# Antibody Fv variants against a bacterial Trm112 family protein

Target, a bacterial Trm112 family protein: MVDAELLEILVCPEDKTPVTLASAETLAALNARIAAGDVKTRGGAAVAEPVTEGLVRADGKYLYPVREDIPVMLIDEAIPVG

Starting Fv: VH: QVQLQESGPGLVKPSETLSLTCTVSGFLSMNNFEHWVRQAPGKGLEWLGVIDVWGNAKYNTPFTSRLTISVDTSKNQFSLKLSSVTAADTAVYYCARDHQTLLAHWGQGTLVTVSS VL: EIVLTQSPDFQSVTPKEKVTITCRASQSVRKFLHWYQQKPDQSPKLLIKHISTLLSGIPSRFSGSGSGTDFTLTINSLEAEDAATYYCQQGYDSLWTFGQGTKLEIK

The predicted pose of the binder on its target:
């Protein structure tokens, strides 16, 4: 789980706006799409595995996955969610 | 409801640049990208590349030095430029819109012949 | 680059027979393997997505199977209108590839 103090300073690498933890509802909807094979990253690679933790950009459009408690703050790894 | 239509010259001289435009009748989507695919006469489908609505393109490896794909969101258009063409570039060129990992919508294709 | 190799390249077939077309990937593409049908002078048409899911309006005589690297398109009781070229395509990698195609003709 991402540390709360880290969350306060993390920003989207593209537009520098804040990110927040994805809700359980957001993750469930995303994971349903992943299971259907209907998700790719901004970089164009298919998302084959469920996302258990993610950070959503302030405008709600992109999710950055968290893997092994490490936020993947790379534009090409961002997943469109909104 | 998405419709795609290729346009551009059907004849291009060797060494010149092949230039095509794809017009999309729907709106551009951040979740669906535009692809170019070609097919030489009697041959198979060859994926050329893809672009998103923000202008980020990826190209198939053999084309990285000659191919440019671009987008004009104000006109709902995507373009292809292939430089230094030879007869081997004679093909039907398709634009297509993805549904994530597959091509759900295809244009009708336009034949481009490279000949003196 | 993920290479997709189809077999056979060409097959002359009799109506009502079962036809099997294979696609082998040089590395795993998970479930992101799709099949297209292309009739002469037409654009390709998506036939099967994610290995085995038929698109709406596709006859049930078509089916897909396989996993990872080895995939099969089957036409159970071929109809004359199924004479076409069939392509597999992977969308797992950010650089997509098609198989070389399998052309079916009616005897």
């Amino acid at each position: 789980m991402v540390d709360a103090e880290l969350l306060e300073i993390l920003v989207c690498p593209e537009d520098k706006t804040p990110v927040t933890l994805a809700s359980a509802e957001t993750l469930a909807a995303l994971n349903a799409r992943i299971a259907a094979g209907d998700v790719k990253t901004r970089g164009g690679a298919a998302v084959a595995e469920p996302v258990t933790e993610g950070l959503v950009r302030a405008d709600g459009k992109y999710l950055y996955p968290v893997r092994e408690d490490i936020p993947v703050m790379l534009i090409d790894e961002a997943i469109p969610v909104g | 409801q998405v419709q795609l239509q290729e346009s551009g010259p059907g004849l291009v001289k060797p060494s010149e640049t092949l230039s095509l435009t794809c017009t999309v009748s729907g709106f551009l989507s951040m979740n669906n990208f535009e692809h170019w695919v070609r097919q030489a006469p009697g041959k198979g489908l060859e994926w050329l590349g893809v672009i998103d609505v923000w202008g980020n393109a990826k190209y198939n490896t053999p084309f990285t030095s000659r191919l440019t794909i671009s987008v004009d969101t104000s006109k709902n258009q995507f373009s292809l430029k292939l430089s230094s063409v030879t007869a081997a570039d004679t093909a039907v060129y398709y634009c297509a819109r993805d549904h994530q990992t597959l091509l759900a919508h295809w244009g009708q294709g336009t034949l481009v012949t490279v000949s003196s | 680059e993920i290479v997709l190799t189809q077999s056979p390249d060409f097959q002359s077939v009799t109506p009502k027979e079962k036809v099997t077309i294979t696609c082998r990937a040089s590395q795993s593409v998970r479930k992101f393997l799709h099949w297209y049908q292309q009739k002469p002078d037409q654009s390709p048409k998506l036939l099967i997505k994610h290995i085995s899911t038929l698109l709406s309006g596709i006859p049930s005589r078509f089916s897909g199977s396989g996993s990872g690297t080895d995939f099969t398109l089957t036409i159970n009781s071929l109809e004359a209108e199924d004479a076409a070229t069939y392509y597999c395509q992977q969308g797992y990698d950010s650089l997509w590839t098609f198989g070389q195609g399998t052309k079916l003709e009616i005897k």

Binder residues are marked HC (heavy chain) or LC (light chain), and unmarked residues belong to the target. Numbering is sequential along each chain. All structures and outcomes are computed predictions, with no experimental test behind them.

The starting site centered on the target loop from G37 to E49. HC D98 formed a salt bridge with K40, HC F33 lay against that lysine, and HC Q100 hydrogen-bonded to its backbone. The light chain reached G37, G44, A46, A48, E49 and the backbone just before the loop, while HC M30 and HC W54 rested on the strand residue Y62.

## Trial 1: HC D52Y/D98Q

HC D52Y/D98Q was much less likely to bind than the start, by the model. HC D98 had paired with K40, whereas HC D52 had no stable partner. The variant could not be placed reliably on the target. Removing the lysine's countercharge was a plausible cause, although the bulky tyrosine may also have interfered.

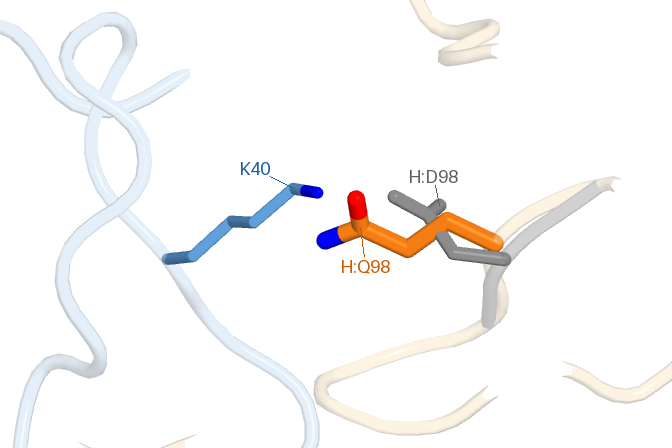
HC D98Q near K40, overlaid on the earlier pose, with the old side chain gray, the new one orange and the target blue. Each close-up shows one of several predicted models, with close polar atoms joined by dashes; only those that persist from model to model count as bonds in the text.

## Trial 2: HC F33Q / LC K31W

Predicted binding improved with HC F33Q / LC K31W, which became the current lead. HC Q33 kept the packing against K40 and added a hydrogen bond to it, something a phenylalanine side chain could not offer. LC W31 exchanged the lysine's hydrogen bonds to the I34 and A35 backbone for nonpolar contact with A48. Either mutation could have supplied the gain.

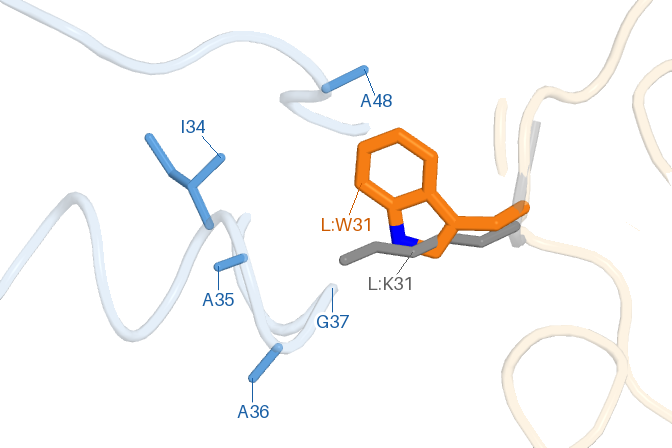
LC K31W with I34, A35, A36, G37 and A48.

## Trial 3: HC K58L/Q100H / LC R30A/G91W

The calculation strongly disfavored HC K58L/Q100H / LC R30A/G91W relative to the current lead. LC R30 had formed a salt bridge with E49, and HC Q100 had lain along D38 to K40. HC K58 and LC G91 had only grazed G43 and A46, respectively. No dependable complex emerged. The missing charge or crowding by tryptophan could have mattered, but the mutations were not separated.

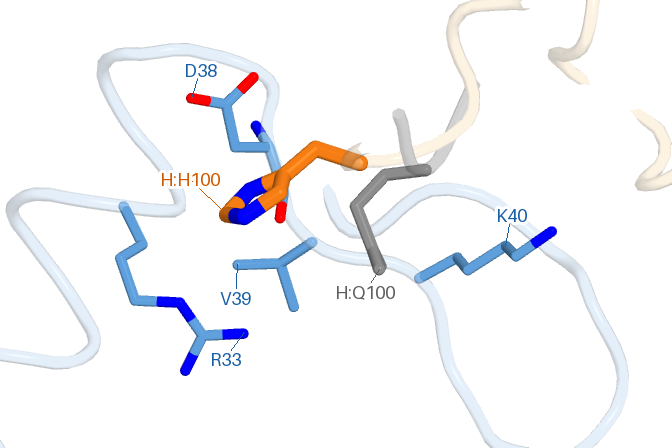
HC Q100H overlaid on the earlier pose, with R33, D38, V39 and K40.

## Trial 4: HC H99R/Q100N

HC H99R/Q100N brought a large predicted loss. HC H99 had hydrogen-bonded to D38, but arginine found no lasting contact despite its complementary charge. The shorter HC N100 retained a backbone hydrogen bond to K40 and stayed against D38, now bonding to its backbone, but no longer packed with V39. Either disturbance of CDR-H3 might have been responsible.

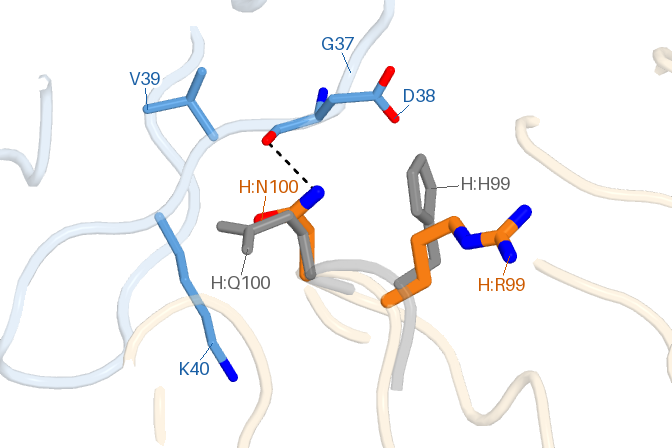
HC H99R/Q100N beside G37, D38, V39 and K40.

## Trial 5: LC F32L

LC F32L alone sharply reduced predicted binding. The phenylalanine had covered G37, A46 and A48, and with leucine the binding mode became uncertain. Glycine and alanine present a shallow surface that suits a broad, flat ring. Since leucine is also hydrophobic, the loss suggested that size and shape mattered here.

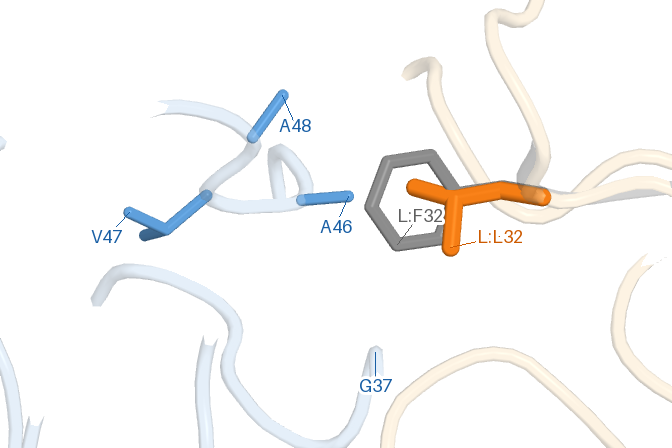
LC F32L overlaid on the earlier pose, with G37, A46, V47 and A48.

## Trial 6: HC Q33Y / LC F32V

By the model, HC Q33Y / LC F32V was far less likely to bind. It removed both the amide that hydrogen-bonded to K40 and the ring over G37, A46 and A48, leaving no trustworthy pose. Valine probably covered that patch poorly, as inferred for leucine, so the tyrosine's own effect remained unknown.

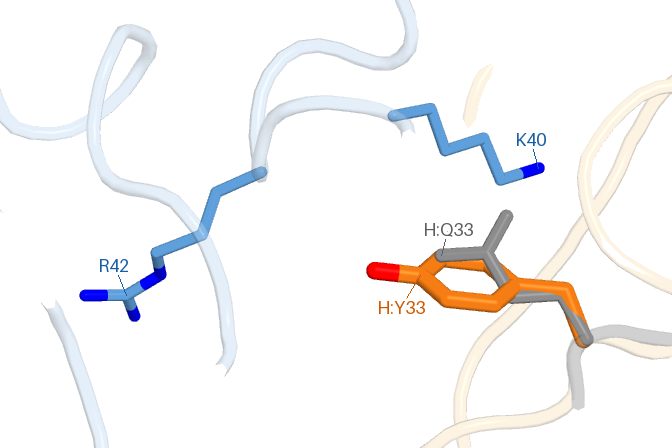
HC Q33Y overlaid on the earlier pose, near K40 and R42.

## Trial 7: HC Q100E / LC F32Q

HC Q100E / LC F32Q was heavily disfavored by the calculation, and its contacts could not be assigned. A flexible polar side chain at LC 32 seemed a poor replacement for a ring on the glycine and alanine patch. HC Q100 had packed against D38 and V39, so glutamate may also have been repelled by D38.

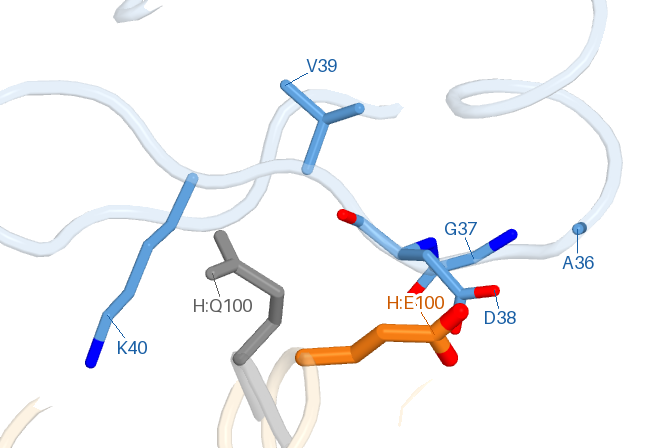
HC Q100E overlaid on the earlier pose, alongside A36 through K40.

## Trial 8: LC Y92L/S94N

A large predicted loss followed LC Y92L/S94N. In the current lead, LC Y92 made a main-chain hydrogen bond with A46 and LC S94 sat against G44. The variant had no well-defined placement. Leucine can make the same backbone bond, so an effect on CDR-L3 shape was possible, but the contacts did not settle the cause.

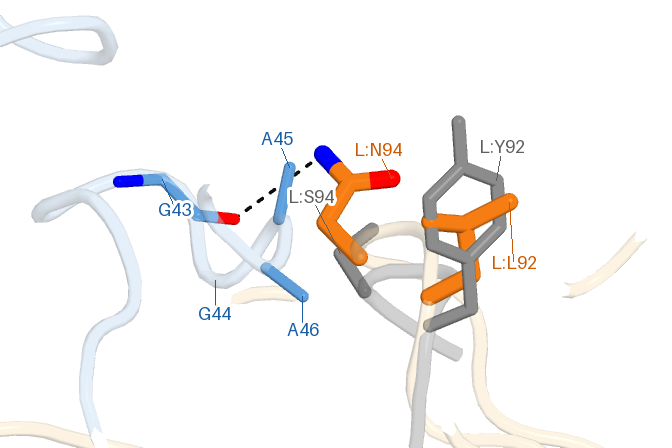
LC Y92L/S94N with G43, G44, A45 and A46.

## Trial 9: LC R30K

Predicted binding was essentially unchanged by LC R30K, and the current lead kept arginine. Lysine reproduced both the packing against A48 and the salt bridge with E49. A long, positively charged side chain appeared sufficient, with no special need for the guanidinium group.

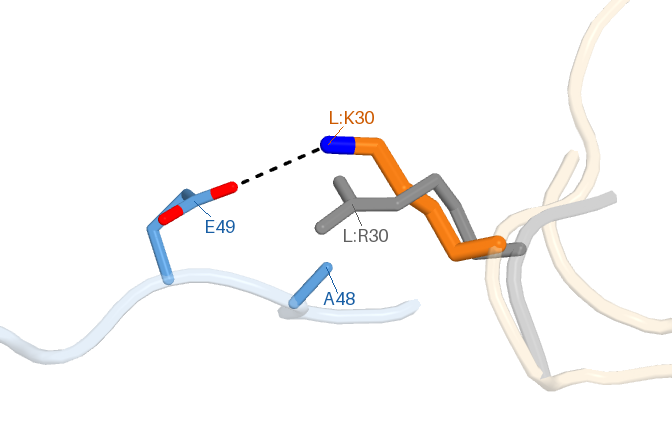
LC R30K next to A48 and E49.

## Trial 10: HC H35V / LC F32S

With HC H35V / LC F32S, predicted binding was greatly reduced, and no reliable complex was obtained. HC H35 had only brushed K40, while LC F32 had spanned G37, A46 and A48. Small, polar serine was the likelier culprit given trial 5, though a structural role for the histidine could not be excluded.

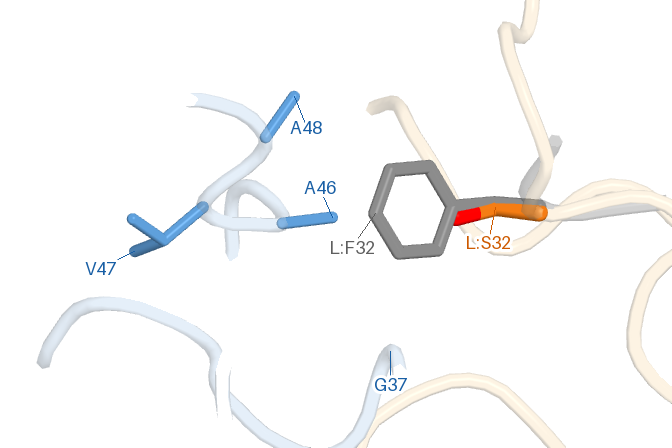
LC F32S overlaid on the earlier pose, with G37, A46, V47 and A48.

## Trial 11: LC F32E

LC F32E made the Fv much less likely to bind, by the model, and left its position unresolved. The ring's former partners, G37, A46 and A48, offered no positive charge to compensate for burying a carboxylate. This single mutation reinforced the inference that the patch suited an aromatic face.

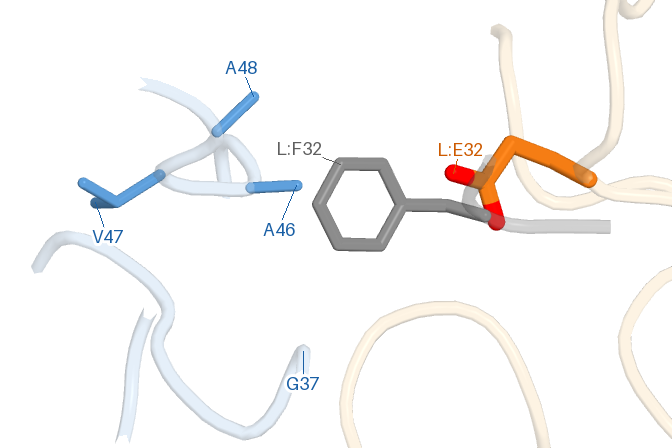
LC F32E with G37, A46, V47 and A48.

## Trial 12: HC H35W / LC R30G/H50D/D93P

HC H35W / LC R30G/H50D/D93P produced a large predicted loss, with no credible pose. It removed the charge facing E49 and the LC H50 ring, which had hydrogen-bonded to the A36 and G37 backbone. Unlike histidine, aspartate normally cannot donate to a carbonyl. HC H35 and LC D93 had made only marginal contact with K40 and G44, respectively, but tryptophan's bulk or proline's rigidity could have contributed too.

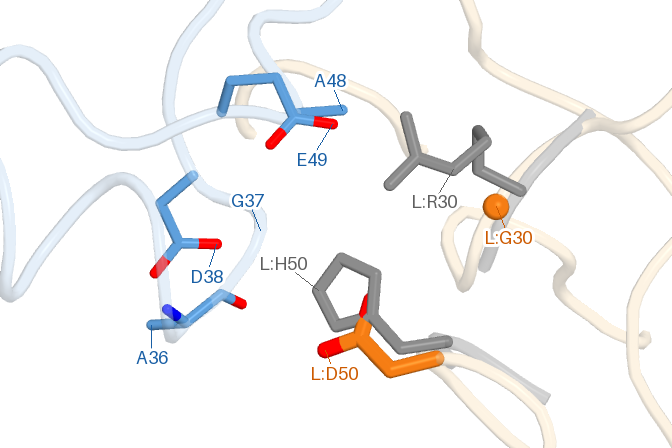
LC R30G/H50D overlaid on the earlier pose, with A36, G37, D38, A48 and E49.

## Trial 13: HC M30S/N31L/W54E / LC S94F

The calculation favored HC M30S/N31L/W54E / LC S94F, and all four mutations entered the current lead. Previously, HC M30 had just reached G82, HC W54 had skimmed Y62, and HC N31 had lacked a steady partner. Now HC S30 lay against Y62 and hydrogen-bonded to the G82 backbone, while HC L31 met the nonpolar P80 and V81. HC E54 formed a salt bridge with R57, hydrogen-bonded to Y62 and packed against R42 and Y62, although it sat near the like-charged E14. LC F94 contacted G44, as serine had.

Elsewhere, HC D52 gained a salt bridge with R42, HC K58 gained one with D76, and HC Q100 settled against K40, while LC R30 left A48. Better charge matching along CDR-H2 was a reasonable explanation, but no mutation could be credited alone.

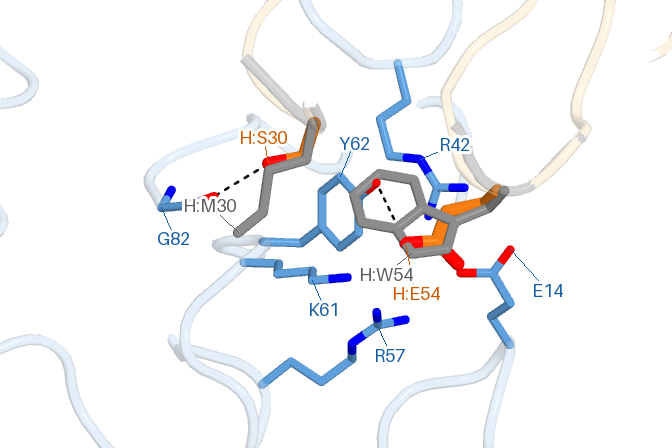
HC M30S/W54E with E14, R42, R57, K61, Y62 and G82, the old binder overlaid on the new pose.

## Trial 14: LC W31K

LC W31K, a return to the starting residue, greatly reduced predicted binding. Tryptophan had rested on G37 and A48, whereas lysine held no persistent contact. This isolated one position from trial 2 and suggested that, in this background, the indole usefully extended the aromatic cover provided by LC F32.

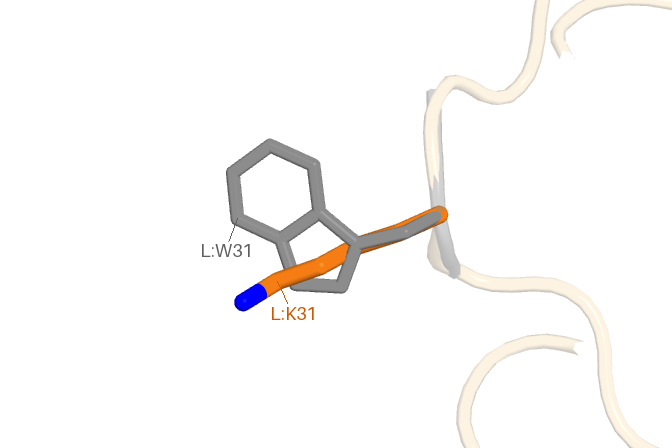
LC W31K, with the old binder overlaid on the new pose.

## Trial 15: LC Y92V

LC Y92V was disfavored by the calculation. Valine preserved the main-chain hydrogen bond with A46, and LC F94 even gained one with G44. The contacts therefore did not explain the loss, although the tyrosine may have supported the binder's own loop structure.

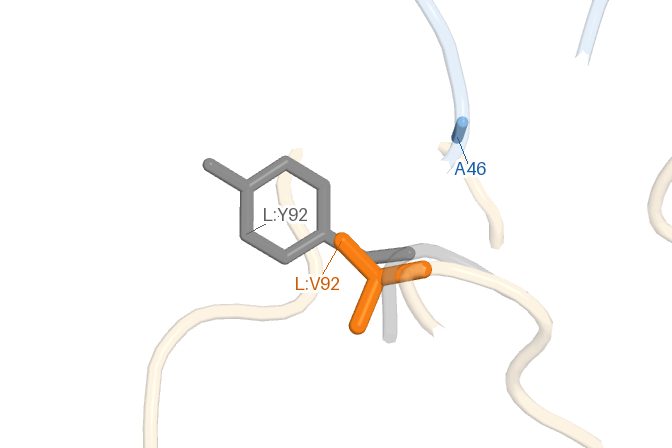
LC Y92V beside A46.

## Trial 16: HC Q100G

HC Q100G gave a predicted gain and was carried into the current lead. Glutamine had packed along D38, V39 and K40 and hydrogen-bonded with K40, while glycine made only faint contact with them. However, HC T101 now reached A46 and LC W96 lay against K40. HC Q33 lost its packing against K40 but gained a hydrogen bond to the R42 backbone. Removing the side chain may have given CDR-H3 the room or flexibility to let other residues fit more closely.

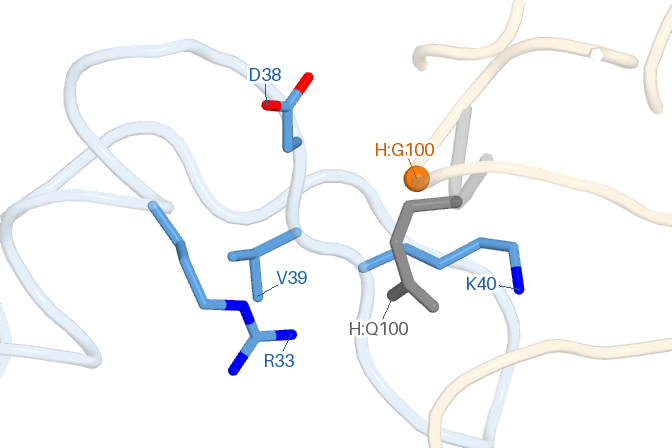
HC Q100G with R33, D38, V39 and K40.

## Trial 17: HC S29D/L31E/N56Y / LC W31K

HC S29D/L31E/N56Y / LC W31K left predicted binding about the same, so the current lead stood. HC 29 had no steady contact either way. HC E31 gave up P80 and V81 but hydrogen-bonded to the G82 backbone. HC Y56 traded a hydrogen bond with E14 for one with D76 and packed against R42, I75 and D76. LC K31 lost A48 and bonded to the A35 backbone.

HC G100 also gained a backbone hydrogen bond to K40, while HC Q33 lost its bond to R42 and HC E54 its packing with E14. Because LC W31K had been so costly in trial 14, the new contacts may have compensated, or the tryptophan may have mattered less in this background.

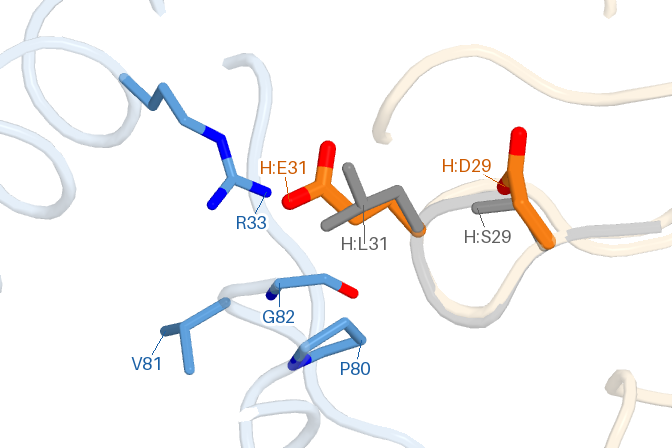
HC S29D/L31E with R33, P80, V81 and G82.

## Final design

The best design came from trial 16 and carried HC M30S/N31L/F33Q/W54E/Q100G / LC K31W/S94F. Its predicted binding was far better than that of the start, and its interface was modelled with confidence.

Final Fv: VH: QVQLQESGPGLVKPSETLSLTCTVSGFLSSLNQEHWVRQAPGKGLEWLGVIDVEGNAKYNTPFTSRLTISVDTSKNQFSLKLSSVTAADTAVYYCARDHGTLLAHWGQGTLVTVSS VL: EIVLTQSPDFQSVTPKEKVTITCRASQSVRWFLHWYQQKPDQSPKLLIKHISTLLSGIPSRFSGSGSGTDFTLTINSLEAEDAATYYCQQGYDFLWTFGQGTKLEIK

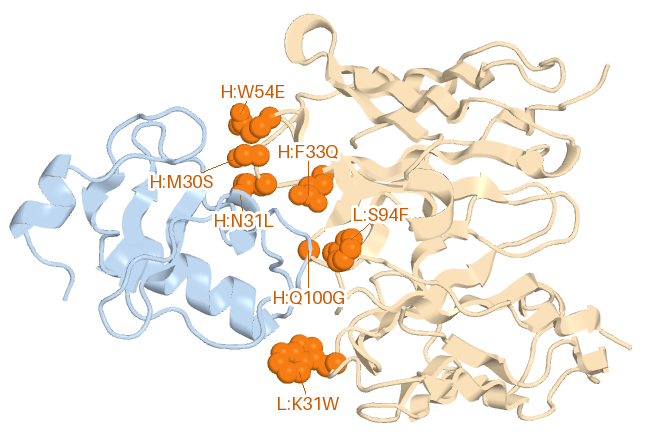
The final complex, with the target pale blue, the binder pale orange and side chains that differ from the start as orange spheres.

## What this target wants from a binder

The predictions most clearly favored aromatic cover over G37, A46 and A48. Every variant lacking LC F32 suffered a large predicted loss, and tryptophan beat lysine at LC 31 when compared alone. Nearby, either arginine or lysine served at LC 30 opposite E49, and tyrosine was preferred to valine at LC 92. The best models also kept LC H50 against the A36 and G37 backbone.

Around K40, the favored arrangement combined an acid at HC 98, an amide at HC 33 and histidine at HC 99 facing D38. Glycine was preferred to glutamine at HC 100 despite making less direct contact.

Across CDR-H2, the predictions favored complementary charges: HC D52 with R42, HC E54 with R57 and K61, and HC K58 with D76. Alongside these, small, polar HC S30 and nonpolar HC L31 met the target's C-terminal residues. The evidence supported these features as a group.

The calculations argued against aliphatic, polar or acidic replacements at LC 32. Less directly, they also warned against neutralizing the partners of K40 and E49, changes that appeared only in combination with other mutations.